# Mutating a nanobody against a redox-active disulfide protein

The target is a redox-active disulfide protein from Geobacteraceae.

Target sequence: MKIEVLGTGCVDCITLYENTKKALAESGKQGEVLKVVEISSMLKYGITSLPALVIDGQLTCSGKLLSVAEIKGMI

Starting nanobody, numbered sequentially along the chain: QVQLQESGGGLVQAGGSLRLSCAASGSNFIVDAFGWYRQAPGKEREQVAGIYPGGRLVYADSVKGRFTISRDNDTVYLQMNSLKPEDTAVYYCAAVARSRVNPSRENLYWGQGTQVTVSS

Computed backbone of the complex, before any changes:
């Protein structure tokens, strides 16, 4: 699976990236977590609030921070 | 809230140059990234250039060597040289910004656009 964490370096952007890496590792599933900083990606998904989480090309949240447990329930 | 205001657009002959400016204004904000986008009639908005944390620059292939993005504090510039009729579009400034008071999150803001018309 491919998980994209969108954000340019805000506090919650960094935390969401770390929580997502931990959730994937704890799930035991194969995949990768990418940090995505480019405005083009935000435009692609129609996002104006960051951080945002995209799982396998599908926007799952924007403008909020998810816990490790919440992300595990999505993957 | 951050407001973006573009300026510097206009009519220019092919081969000419224009310099676009975009000023970000508001209270207690930090702009982490700027971008220039353009939209011609009947087409989707497309990336022209971006400037990101660490000074990383991105350019569309169609403008490499002709356009230069630069930044001075809360103002971003686009120097456009060797303009072609194909560059005719409304040019939009984009910014990703966070509050200095609550920097936990950030938002994407867009300007209203400035028309660039390149005549042959």
């Amino acid at each position: 699976m491919k998980i994209e964490v969108l954000g340019t370096g805000c506090v919650d952007c960094i935390t969401l990236y770390e929580n997502t890496k931990k959730a994937l590792a704890e799930s035991g599933k194969q995949g990768e977590v990418l940090k995505v900083v480019e405005i083009s990606s935000m435009l692609k998904y129609g996002i104006t609030s960051l951080p945002a989480l995209v799982i396998d090309g599908q926007l799952t949240c924007s403008g909020k921070l998810l816990s490790v447990a919440e992300i595990k329930g999505m993957i | 809230q951050v407001q973006l205001q573009e300026s510097g657009g206009g009519l220019v002959q092919a081969g000419g140059s224009l310099r676009l400016s975009c000023a970000a204004s508001g209270s207690n904000f930090i702009v982490d990234a700027f971008g220039w986008y353009r939209q011609a009639p009947g087409k989707e908005r497309e990336q022209v250039a971006g400037i990101y944390p660490g000074g990383r620059l991105v350019y569309a292939d169609s403008v490499k060597g002709r356009f230069t993005i630069s930044r001075d504090n809360d103002t971003v510039y686009l120097q456009m040289n060797s303009l072609k009729p194909e560059d005719t579009a409304v040019y939009y400034c984009a910014a990703v910004a966070r509050s200095r008071v609550n920097p936990s999150r950030e938002n994407l803001y867009w300007g209203q656009g400035t028309q660039v018309t390149v005549s042959s």

All structures and binding effects here are computed rather than measured, so they may be mistaken.

## 1. F34W and L108S

In the starting nanobody, the first template, CDR1 residue F34 grazes target I39, while CDR3 residue L108 rests against target I39, M42 and T48. What do F34W and L108S do together?

Result: The design ranks far lower. S108 keeps a backbone hydrogen bond to target T48 but loses leucine's packing. That loss probably matters, though the bulkier W34 may contribute.

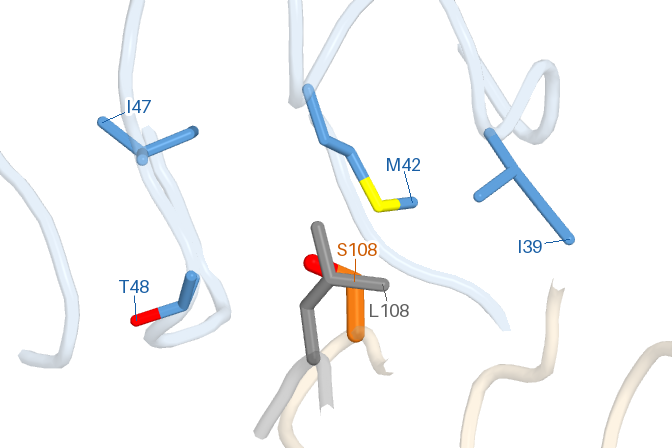
L108S beside target I39, M42 and T48, with the old side chain gray, the new one orange and target residues blue. In every panel, a dashed line is a polar contact in that particular model; only those that persist from model to model count as bonds in the text.

## 2. R105F and N107T

In CDR3, R105 forms a salt bridge with target D12 and a hydrogen bond to the target's G63 backbone, and N107 hydrogen-bonds to target S49. How does R105F with N107T fare?

Result: Predicted affinity is lower. These polar bonds disappear, and the new side chains only brush the target, apparently too lightly to compensate.

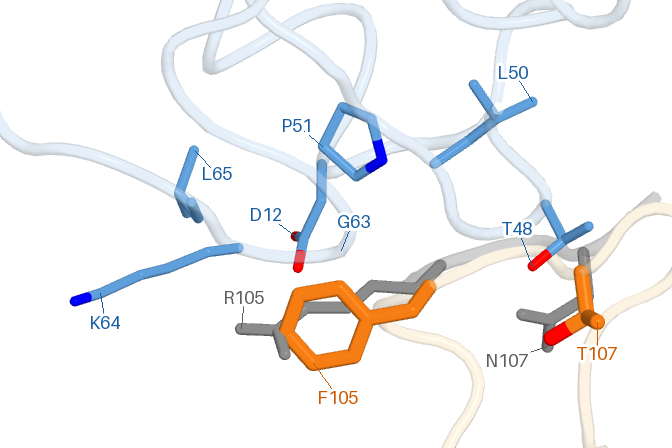
R105F and N107T with target D12, T48 and G63.

## 3. P103R

P103 in CDR3 shares a backbone hydrogen bond with target V11. What is the effect of P103R?

Result: The ranking is essentially unchanged, and the template stays. Arginine makes the same bond, which suggests that this contact depends little on the side chain.

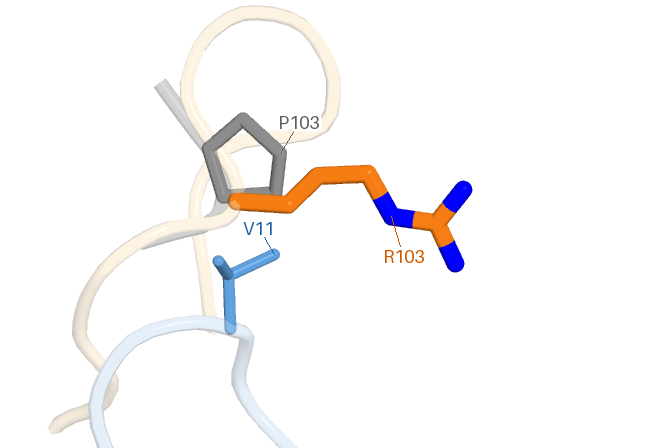
P103R next to target V11.

## 4. L108P

Besides its nonpolar contacts, binder L108 bonds through its backbone to target T48. What happens with L108P alone?

Result: The predicted effect is strongly negative. P108 touches target M42, T48 and L50, but loses I39 and the hydrogen bond. Proline lacks a backbone NH and restricts the loop's shape, which likely explains the drop.

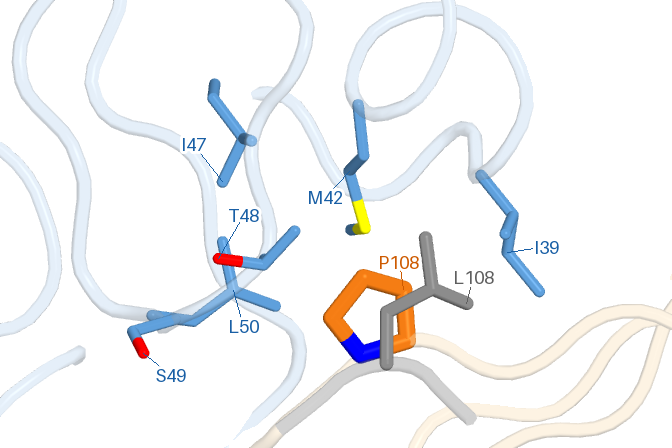
L108P among target I39, M42, T48 and L50.

## 5. N102R, S104G and N107D

In CDR3, N102 has no lasting target contact, S104 bonds backbone to backbone with target D12, and N107 bonds to target S49. Where do N102R, S104G and N107D leave the design?

Result: It ranks worse. Both bonds survive, but neighboring binder R105 loses its salt bridge to target D12. Glycine's flexibility or the new charges may disturb the loop.

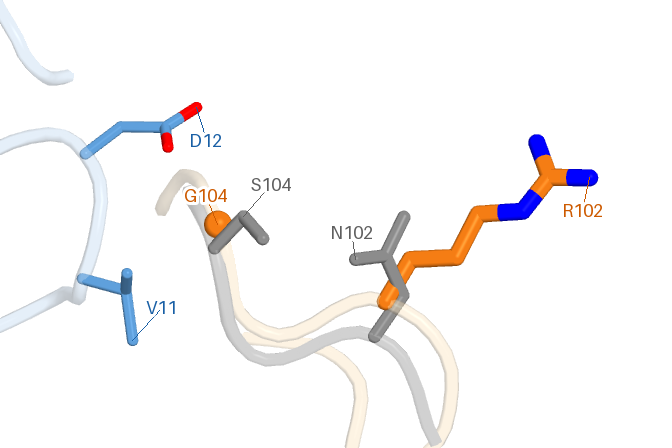
S104G and N102R, shown with target V11 and D12.

## 6. R105Y, N107T and L108Y

Binder R105 pairs with target D12, N107 with target S49, and L108 with the target's I39 and M42 patch. What follows from R105Y, N107T and L108Y?

Result: Predicted affinity is much lower, and the nanobody cannot be placed reliably on the target. Lost charge at 105 and crowding at 108 are plausible causes.

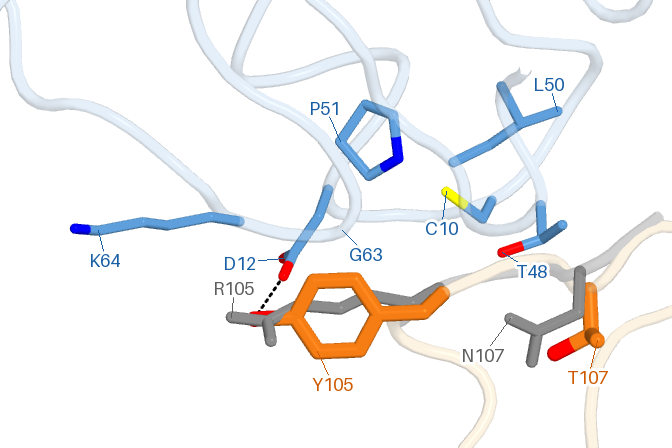
R105Y and N107T with target D12, T48 and G63.

## 7. Y52F, S104R and E106F

Y52 in CDR2 lies along target V37, E38 and I39, bonding to the I39 backbone. In CDR3, S104 bonds to target D12, while E106 hydrogen-bonds to target T8 and sits against C10, C13 and L50. How do Y52F, S104R and E106F compare?

Result: The design ranks far worse, with an uncertain binding geometry. Phenylalanine cannot make the side-chain hydrogen bonds of tyrosine or glutamate, a possible reason, but no mutation is isolated.

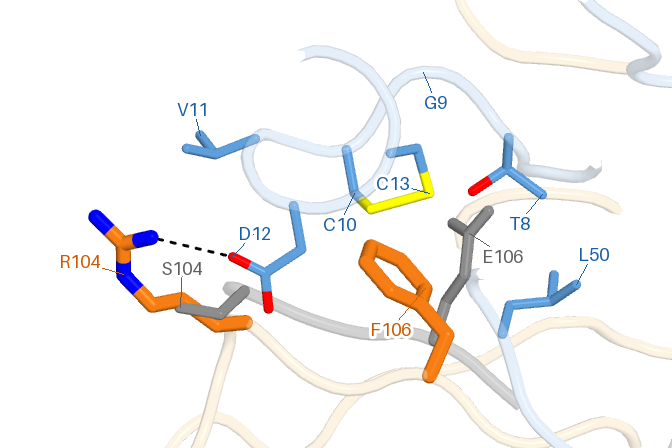
E106F and S104R near target T8, C10, D12 and C13.

## 8. Y52R, R105Y and L108I

Binder Y52 bonds to target I39, R105 pairs with target D12, and L108 contacts target I39 and M42. What do Y52R, R105Y and L108I bring?

Result: Predicted affinity falls sharply. R52 forms a salt bridge with target E38, but binder R56 loses its own. Y105 gives up the bridge to target D12, and I108 trades target I39 for I47 and L50. The losses seem to outweigh the gains.

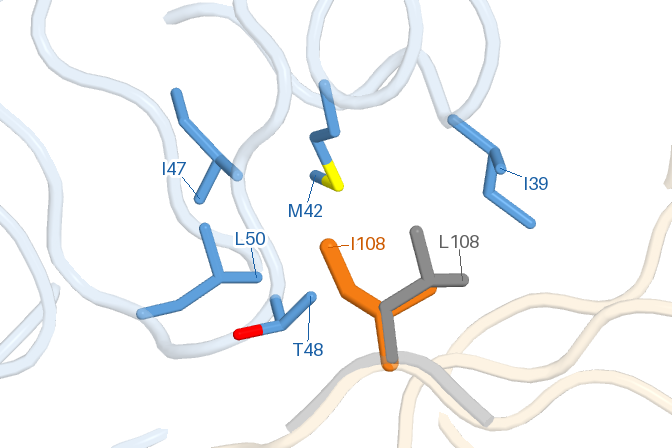
L108I with target I39, M42, I47 and L50.

## 9. F34Y

Binder F34 makes only glancing contact with target I39. Does the hydroxyl added by F34Y matter?

Result: The design ranks higher and becomes the template. Y34 still only grazes target I39, so its contacts do not explain the gain.

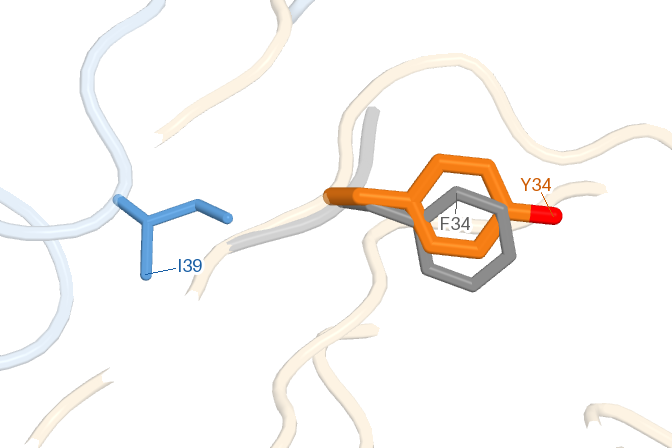
F34Y beside target I39.

## 10. D32R, A94D and R105I

In this template, CDR1 residue D32 hydrogen-bonds to target T8. In CDR3, A94 touches target I39 and R105 pairs with target D12. What is predicted for D32R, A94D and R105I?

Result: The effect is strongly negative, and no dependable complex emerges. A charge beside nonpolar target I39 and the removal of a salt bridge could both be costly.

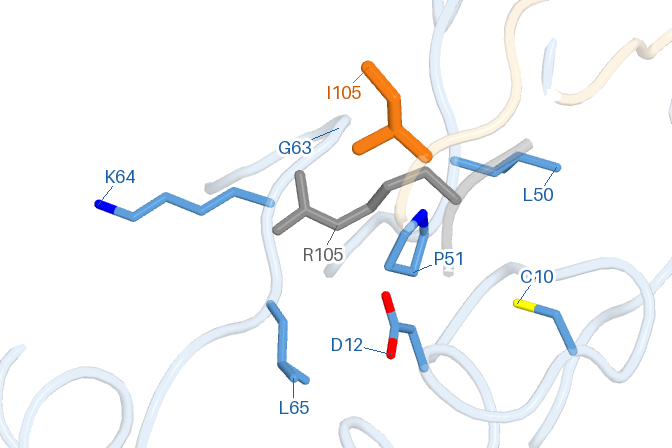
R105I with target D12, G63 and K64.

## 11. V58D, V96I and S104G

V58 in CDR2 makes no consistent target contact. In CDR3, V96 leans on target I39 and M42, and S104 bonds to target D12. How does a design with V58D, V96I and S104G rank?

Result: It ranks far lower. I96 additionally reaches target T8 and L50, but binder D32 loses its bond to T8 and binder E106 its packing there. Crowding, a looser loop or the new charge might be responsible.

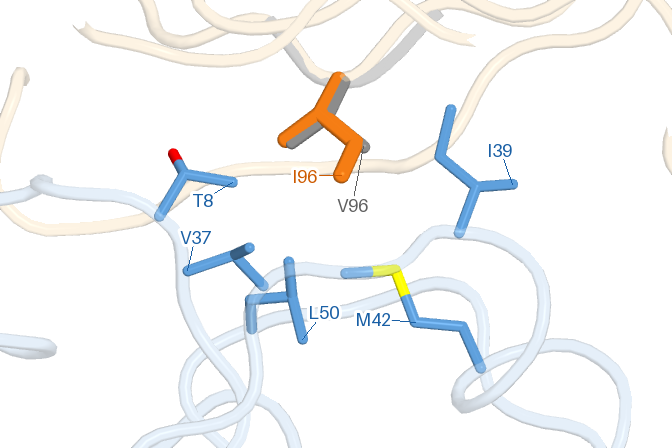
V96I among target T8, I39, M42 and L50.

## 12. Y34F, Y52H and V96P

Binder Y34 grazes target I39, Y52 spans target V37 to I39, and V96 meets target I39 and M42. What comes of Y34F, Y52H and V96P?

Result: The predicted effect is positive, and this design becomes the template. H52 contacts just target E38, binder P53 settles against target T8 and V37, and P96 adds contact with target T8. The smaller histidine may let CDR2 sit closer, though its share is not isolated.

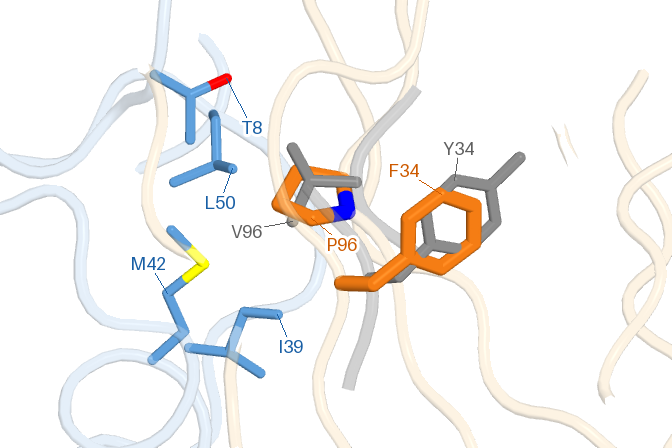
V96P and Y34F with target T8, I39 and M42.

## 13. F34Y and E106D

Binder F34 skims target I39, while E106 bonds to the side chain and backbone of target T8 and lies against C10 and C13. What happens when F34Y is paired with E106D?

Result: Predicted affinity is far lower. D106 still bonds to the target's T8 side chain but loses its backbone and both cysteines. Since F34Y helped earlier, aspartate's shorter reach is the likelier cause.

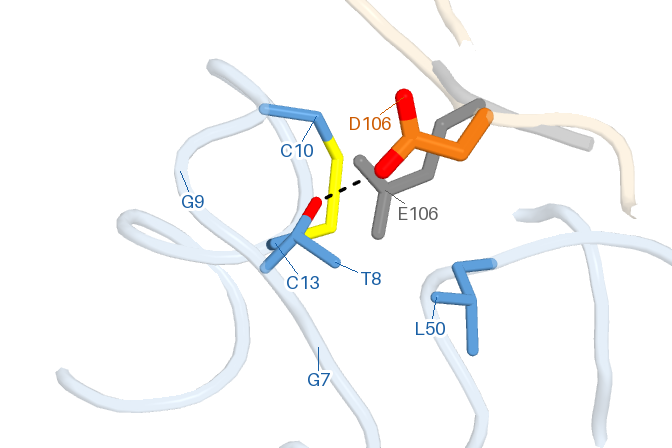
E106D near target T8, C10, C13 and L50.

## 14. H52Y, P96V and S104D

Binder H52 touches target E38, P96 touches target T8, I39 and M42, and S104 bonds to target D12. How do the reversions H52Y and P96V fare with S104D?

Result: The design ranks much worse. D104 puts a negative charge near target D12, probably causing repulsion. Binder P53 also loses its contacts with target T8 and V37, so the reversions may share the cost.

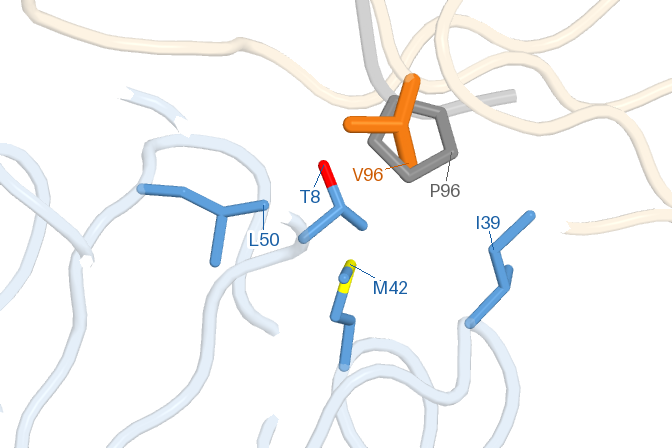
P96V with target T8, I39 and M42.

## 15. F34M, P103R and S104G

Binder F34 lightly touches target I39, and P103 and S104 make backbone bonds to target V11 and D12. What do F34M, P103R and S104G change?

Result: The ranking drops steeply. The contacts persist and offer no explanation. P103R alone was neutral, which points tentatively to glycine's flexibility or the missing aromatic ring at 34.

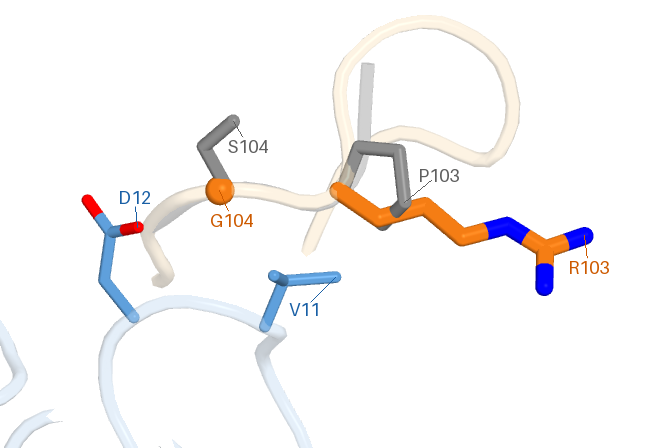
S104G and P103R beside target V11 and D12.

## 16. H52F and L108F

Binder H52 rests on target E38, and L108 on target I39, M42 and T48. What is the effect of H52F with L108F?

Result: Predicted affinity is much lower, and the nanobody's placement is unresolved. Phenylalanine may be too bulky at 108, or a poor neighbor for target E38 at 52.

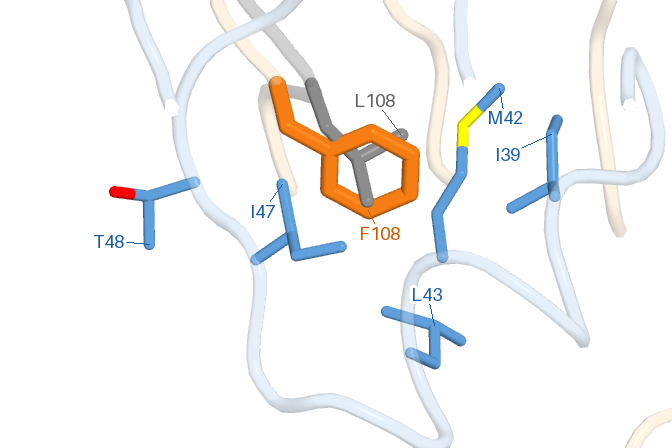
L108F with target I39, M42, L43 and T48.

## 17. D32P and P96V

Binder D32 now only brushes target T8 and G9, while P96 contacts target T8, I39 and M42. Where do D32P and P96V place the design?

Result: It ranks better and becomes the template. P32 rests against target T8, V96 extends the contacts at its position to target L50, and binder A94 regains target I39. Closer packing or a stiffer CDR1 may explain the joint gain.

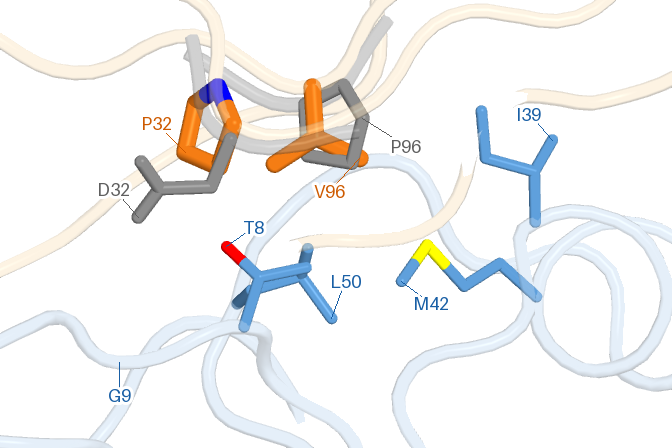
P96V and D32P with target T8, I39, M42 and L50.

## The best design and what the target favors

Design 17 is the best overall and ranks far higher than the start. After the reversions at 34 and 96, it differs only by D32P and Y52H.

Final sequence: QVQLQESGGGLVQAGGSLRLSCAASGSNFIVPAFGWYRQAPGKEREQVAGIHPGGRLVYADSVKGRFTISRDNDTVYLQMNSLKPEDTAVYYCAAVARSRVNPSRENLYWGQGTQVTVSS

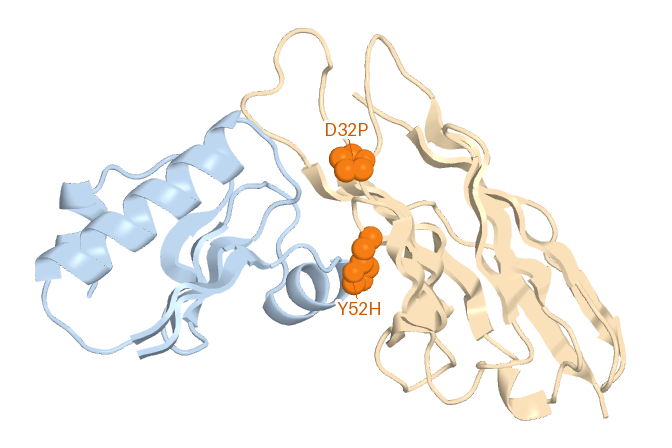
The final complex, with the target pale blue, the binder pale orange and the side chains changed by D32P and Y52H as orange spheres.

The predictions favor a CDR3 that combines polar anchors with compact nonpolar packing. E106 has the length to bond to target T8 while lying against the cysteines, and R105 supplies a positive charge for target D12. V96 and L108 cover target I39 and M42, supported by the small A94, and L108 also bonds through its backbone to target T48. Framework Y37 and W110 cover target I39 and L43.

Around this core, the predictions favor P32 against target T8, H52 and R56 beside target E38, and phenylalanine or tyrosine at 34. The evidence for P32 and H52 comes only from combinations.

They disfavor proline at 108 most directly. Designs also rank lower when they otherwise replace L108, remove the charge of R105, shorten E106 or make it aromatic, put a charge at 94, or swap S104 for glycine or a charged residue, although each of those mutations comes with others.